# Side-chain replacements in a minibinder against adenylate cyclase type 10

The target is adenylate cyclase type 10 from *Desmophyllum pertusum*, possibly a single domain of it.

Target sequence: MSVHGFVKIVEFWLLKLHDDGKNKQNEHEVHKALKRLKDALHHHPLFDARRLHLLAYHNLLRGKKDKCKAKLRKCCSRSKRMGLWLEVEWANKNMKEWFNDEKESEESEKGYQGTSMFTLPKPTRD

Starting binder: MDYRDFYDELKRVLKIIRDFLNDTPNTSNPTIYDALLDIAEDLITILRDDDDDDDDRRWRRRR

The predicted pose of the binder on its target:
């Protein structure tokens, strides 16, 4: 499944960008990988939810908090419509972990069972 | 669009992951290390499934 491979390449370059955020080559590779993923989806919204999640993380690494939140909400909404409940749980967990100092407590509890989930590390403040 | 470019990129990324994991043993950031292992495993599986060669050596050698 080539879409899965494109997703994993994006994840890799995002982790590299997190590890070395001042490397312009890593930023270029992230943009290239995201474009390739979008092209591979061929207007299939069924697979677009993970792309939105990865775009949210990219915006987080770039310090664009409002765009990150907007992409996470869009990812969550599309995942709910498609019944992708694990993606919903992952998006909600990431929202809390990435912005926990924004005081969004009072959460749900379902699906919060401490299993391994798709989470990407919060960027360093600098 | 071009699958040859895609598989070349997969191979390039896999090499970068292997080099990074060999140079950076499991350190204080196990989440990143585990994520890279998962990515590498998935890429290897994709490359194997493509069967981009007629060699089929596993079961009958040299024909």
């Amino acid at each position: 499944m080539s879409v899965h491979g494109f997703v994993k390449i994006v994840e890799f370059w995002l982790l590299k960008l997190h590890d070395d955020g001042k490397n312009k080559q890593n930023e270029h590779e992230v943009h290239k990988a995201l474009k390739r993923l979008k092209d591979a989806l061929h207007h299939h919204p069924l697979f677009d939810a993970r792309r939105l999640h990865l775009l949210a993380y990219h915006n987080l690494l770039r310090g664009k908090k409002d765009k990150c939140k907007a992409k996470l909400r869009k990812c969550c909404s599309r995942s709910k419509r498609m019944g992708l409940w694990l993606e919903v749980e992952w998006a909600n967990k990431n929202m809390k972990e990435w912005f926990n100092d924004e005081k969004e407590s009072e959460e749900s509890e379902k699906g919060y069972q401490g299993t391994s989930m798709f989470t990407l590390p919060k960027p360093t403040r600098d | 669009m071009d699958y040859r470019d895609f598989y070349d990129e997969l191979k390039r990324v896999l090499k970068i992951i292997r080099d990074f994991l060999n140079d950076t043993p499991n350190t204080s950031n196990p989440t990143i290390y585990d994520a890279l292992l998962d990515i590498a495993e998935d890429l290897i599986t994709i490359l194997r499934d493509d069967d981009d060669d007629d060699d089929d050596r596993r079961w009958r050698r040299r024909r």

All structures and changes in binding described here are computational predictions, and none has been checked by measurement.

## Trial 1: F20Y, D50E, D51T

Carrying F20Y, D50E and D51T, the modelled complex appears more stable than with the starting parent sequence, which could not be docked reliably. Binder Y20 grazes target F12, K16, D19 and D20, E50 brushes target M1, and T51 has no lasting partner. Such light contacts hardly explain the gain. All three replacements enter the parent sequence.

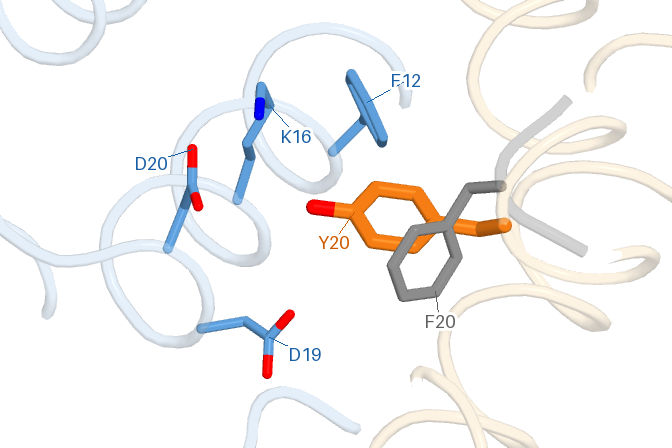
F20Y near target F12, K16, D19 and D20, with the old side chain gray, the new one orange and target residues blue. The close-ups each come from a single predicted structure, whose polar contacts are dashed; the text counts only contacts that most of the models share.

## Trial 2: F6Y, R12M, L43Y

The F6Y, R12M, L43Y variant is classified as strongly affinity-reducing in the prediction, and its placement becomes uncertain. In the parent sequence, binder F6 rests against target S2, G5 and F6, L43 lies along target K8, and R12 forms a salt bridge with target E29. Methionine cannot keep that bridge, and the tyrosines may crowd their sites.

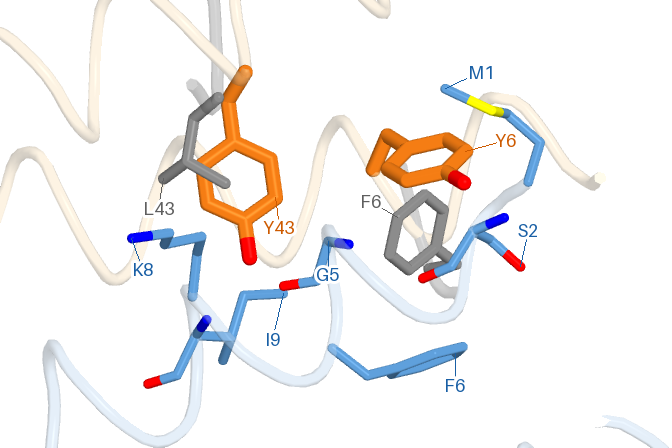
F6Y and L43Y overlaid on the earlier pose, with target M1, S2, G5, F6, K8 and I9.

## Trial 3: E9V, V13D, I32W

The E9V, V13D, I32W variant is predicted to bind far less tightly than the parent sequence, with no dependable pose. Valine cannot maintain binder E9's salt bridge to target R36. Aspartate brings charge to where V13 meets the nonpolar target I9 and F12, and tryptophan may be too large for I32's place against target L15 and D19.

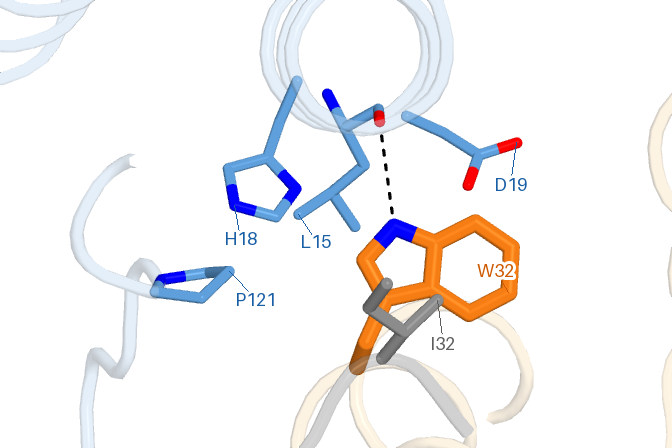
I32W with target L15, H18, D19 and P121.

## Trial 4: Y20E, D38Q, L43Q

With Y20E, D38Q and L43Q, the computed complex appears much less stable, and its geometry is unresolved. Binder E20 could be repelled by target D19 and D20, which the tyrosine only skims. The glutamines replace two partners of target K8: the salt-bridging D38 and the nonpolar L43.

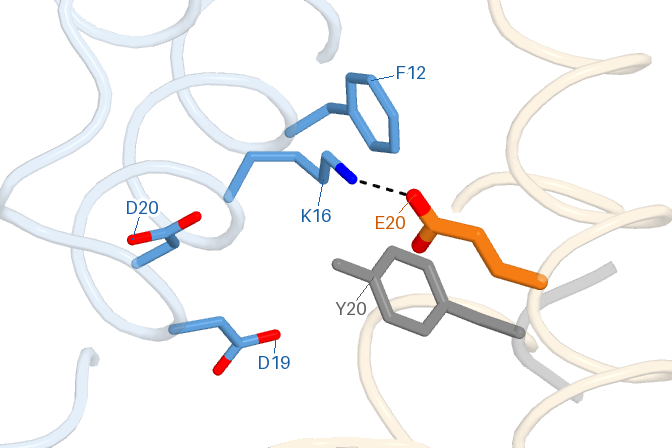
Y20E with target F12, K16, D19 and D20.

## Trial 5: Y3H, D23A, L36M

Y3H, D23A and L36M are together predicted to be affinity-enhancing. Binder H3 meets target M1, whereas Y3 had no regular partner, and position 23 stays out of contact. M36 keeps leucine's contacts with target F12 and L15 and adds K16, plausibly through its longer, flexible chain. Binder F6 also gains target M1, and I32 gains target H18. The variant becomes the parent sequence.

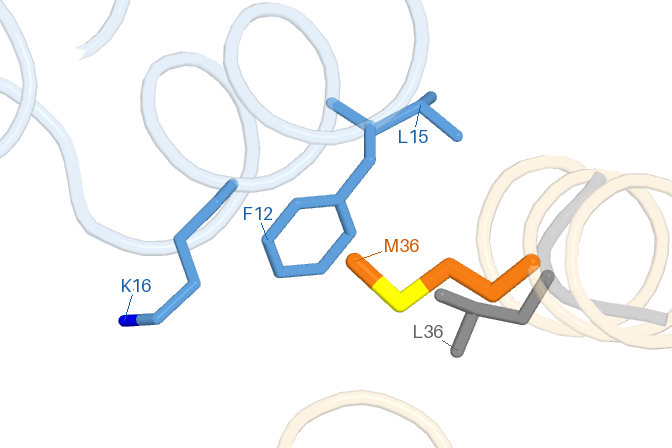
L36M with target F12, L15 and K16.

## Trial 6: E9N, I17R, I46T

The E9N, I17R, I46T variant is expected to bind much more weakly than the parent sequence and cannot be placed reliably. Removing binder E9's charge should ease repulsion from target E29. However, arginine puts a charge where I17 touches target F12, and threonine offers target H4 less nonpolar surface than I46 does.

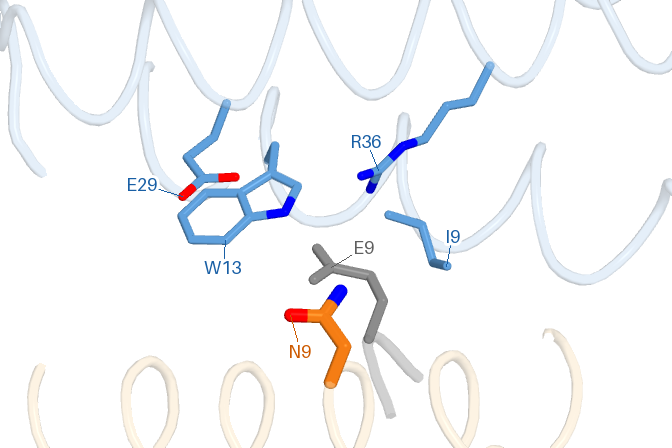
E9N overlaid on the earlier pose, with target I9, W13, E29 and R36.

## Trial 7: E9F, I17Y, A35K

Carrying E9F, I17Y and A35K, the modelled complex appears far less stable, with no settled arrangement. Binder E9, near target E29, loses its charge, while I17 against target F12 and A35 against target L15 both grow. Crowding at these nonpolar contacts is a plausible cause.

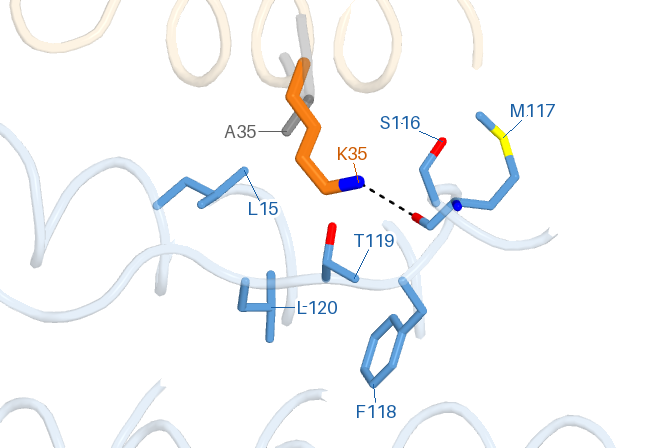
A35K with target L15, S116, M117, F118, T119 and L120.

## Trial 8: E9P, I16M, L43E

The predicted classification of E9P, I16M and L43E is strongly affinity-reducing, and the pose is indeterminate. Proline may distort the binder's first helix, where I16 lies against target F12 and W13. E43 could in principle pair with target K8, but it sacrifices leucine's nonpolar contact with that lysine.

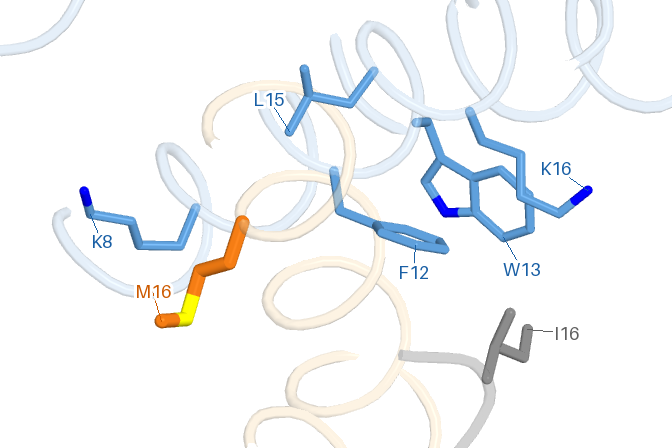
I16M overlaid on the earlier pose, with target K8, F12, W13, L15 and K16.

## Trial 9: V13P, I39L, E50D

The V13P, I39L, E50D variant is predicted to bind less tightly than the parent sequence. Binder P13 still meets target I9 and F12, L39 retains target K8, E11 and F12, and position 50 trades a faint contact with target S2 for one with M1. Although binder E9 and L10 gain contacts, H3 and F6 both lose target M1, perhaps because proline disturbs their helix.

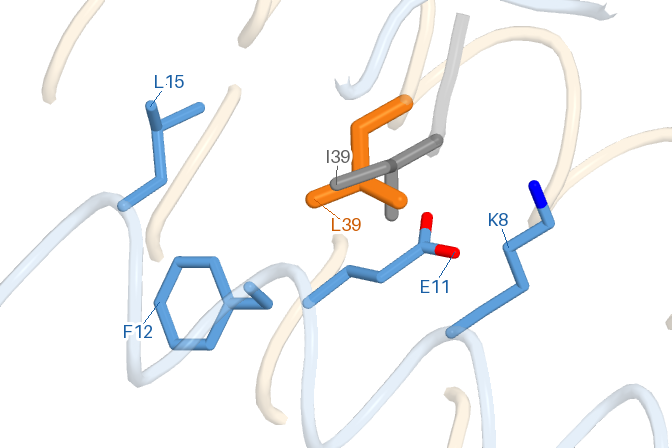
I39L with target K8, E11, F12 and L15.

## Trial 10: H3M, M36D, E50T

With H3M, M36D and E50T, the computed complex appears much less stable and has no trustworthy pose. Binder H3 touches target M1 and E50 grazes S2, but M36 covers target F12, L15 and K16. Aspartate on that largely hydrophobic surface is the likeliest liability, although it is not tested alone.

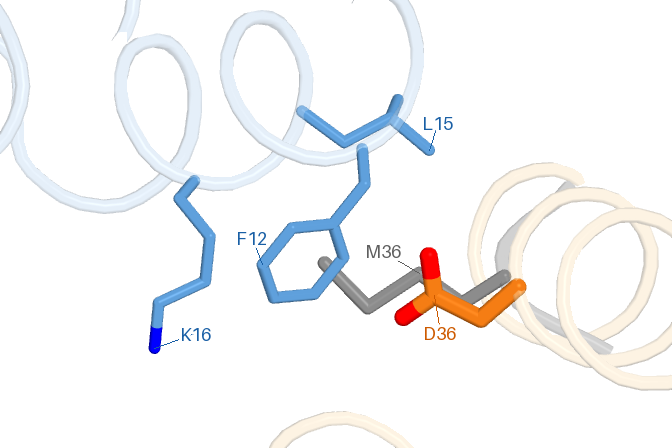
M36D with target F12, L15 and K16.

## Trial 11: E9K, R12E, V13R

E9K, R12E and V13R are computed to be strongly affinity-reducing, leaving the binder's position uncertain. The charge reversals could pair binder K9 with target E29 and E12 with target K32, but they forfeit R12's bridge to E29. R13 also places a large charged group where valine meets target I9 and F12.

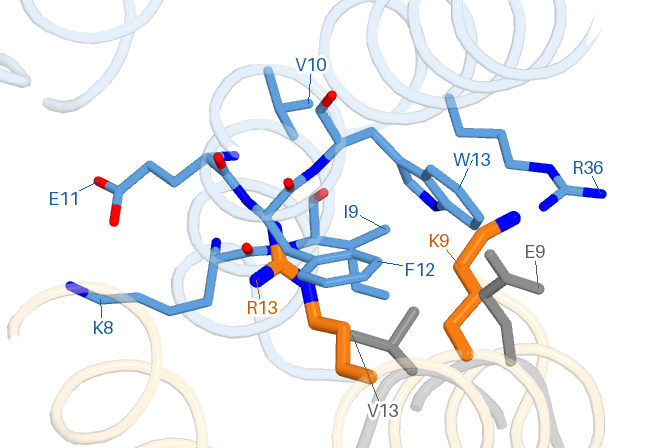
V13R and E9K overlaid on the earlier pose, with target K8, I9, V10, E11, F12, W13 and R36.

## Trial 12: I17A, I32L, I39T

The I17A, I32L, I39T variant is predicted to bind more tightly than the parent sequence. Binder A17 and T39 both keep target F12, though T39 gives up target K8 and E11, and binder I46 picks up K8. L32 adds target L15 and P121 to H18 and D19. Smaller residues beside F12 may let the helices settle better. All three replacements are carried forward.

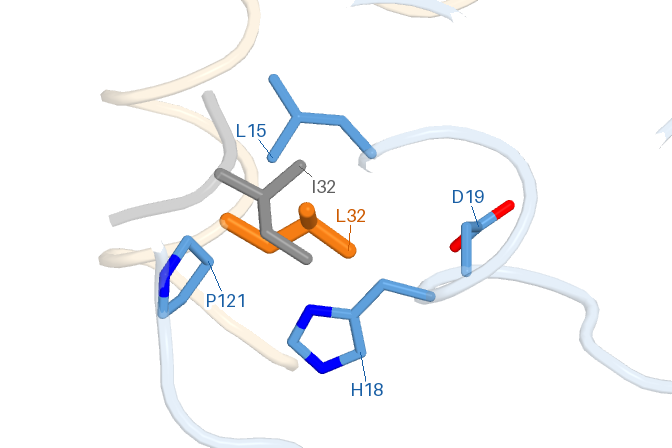
I32L with target L15, H18, D19 and P121.

## Trial 13: R12E, A17E, D42N

Carrying R12E, A17E and D42N, the modelled complex appears far less stable, and no reliable pose emerges. The replacements remove two salt bridges, binder R12 to target E29 and binder D42 to target K8. Glutamate also brings charge to A17's site against target F12.

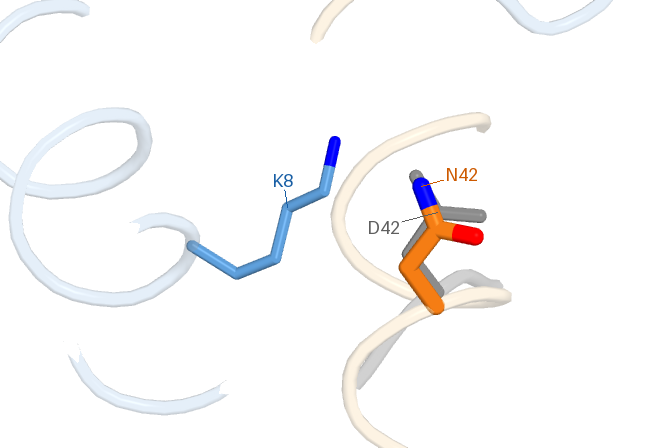
D42N with target K8.

## Trial 14: Y7V, D38R, D55V

The Y7V, D38R, D55V variant is classed as affinity-enhancing in the prediction. Binder positions 7 and 55 have no persistent target contact before or after. D38 no longer bridges to target K8 in this parent sequence, and R38 only brushes target T119. The contacts leave the gain unexplained. This variant is the new parent sequence.

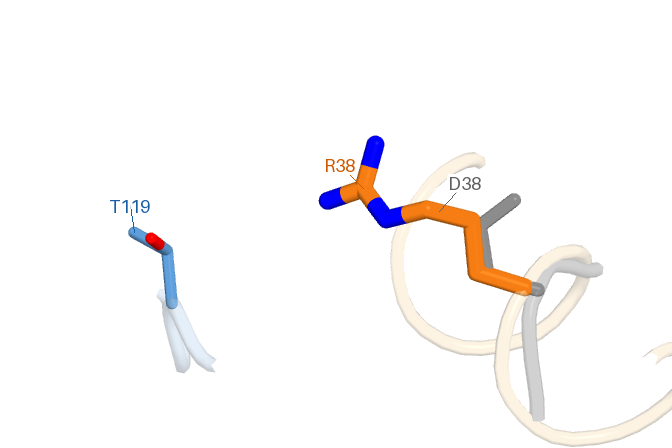
D38R with target T119.

## Trial 15: F6N, A35T, E50P

The F6N, A35T, E50P variant is expected to bind less tightly than the parent sequence. Binder N6 keeps target F6 but loses M1 and G5, and P50 lacks glutamate's hydrogen bond to the target S2 backbone. T35 retains target L15 and P121. The pose shifts, and binder M1 leaves target F6 and R36. New contacts by binder L10, Y20 and T39 apparently do not compensate.

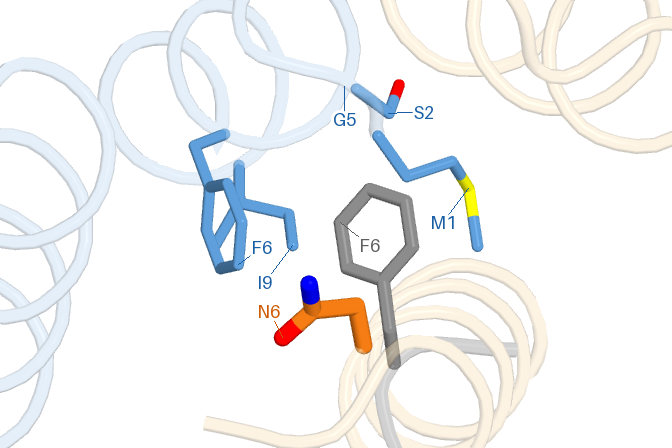
F6N with target M1, S2, G5, F6 and I9.

## Trial 16: M1K, I16M, E50Y

With M1K, I16M and E50Y, the computed complex appears less stable. Binder K1 loses methionine's contacts with target F6 and R36, possibly repelled by the arginine. M16 keeps target F12 and W13, and Y50 preserves the hydrogen bond to target S2. Binder E9, L10 and R38 gain contacts, but R12 loses its bridge to target E29.

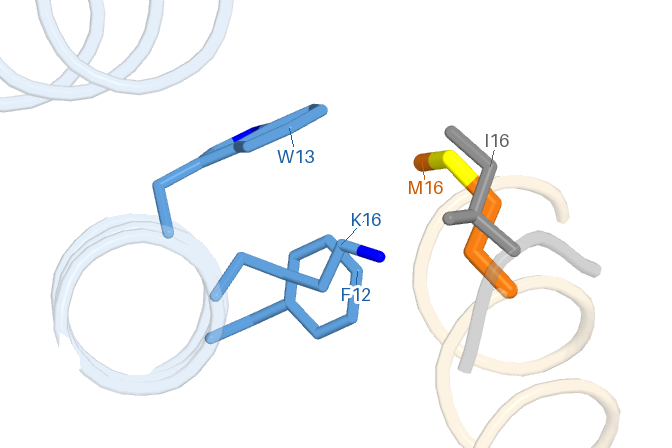
I16M with target F12, W13 and K16.

## The resulting design

The best design combines the replacements of trials 1, 5, 12 and 14. Its interface is modelled with confidence, and its predicted binding is far better than that of the starting binder.

Final binder: MDHRDFVDELKRVLKIARDYLNATPNTSNPTLYDAMLRTAEDLITILRDETDDDVDRRWRRRR

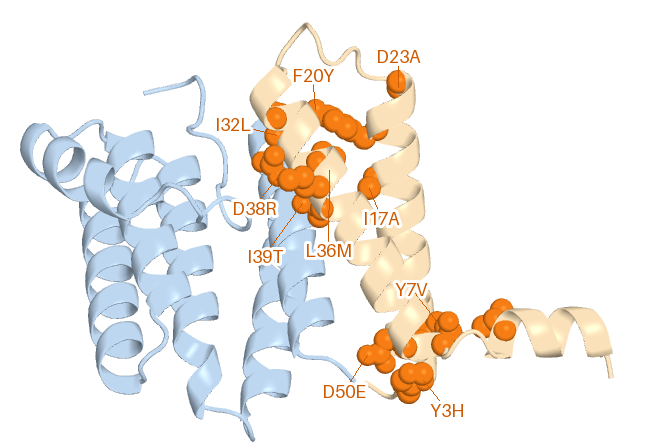
The final complex, with the target pale blue, the binder pale orange and side chains that differ from the start as orange spheres.

## What the target asks of a binder

Because replacements are always grouped, preferences at single positions remain inferences. The predictions favor small or medium, mostly nonpolar side chains over target F12, W13 and L15, supplied by binder V13, I16, A17, L32, A35, M36 and T39. Near the target's N-terminus, they favor hydrophobic binder M1, F6, L43 and I46, the last two against target K8.

Around this core, the favored polar pairs are binder R12 with target E29, D42 with K8, E50 with the S2 backbone, and E9 with R36. Every variant replacing E9 fares much worse, despite its closeness to target E29.

The predictions disfavor charge at binder positions 13, 17, 35 and 36, large aromatics at 17 and 32, polar substitutes for F6 or L43, and proline within the contacting helices.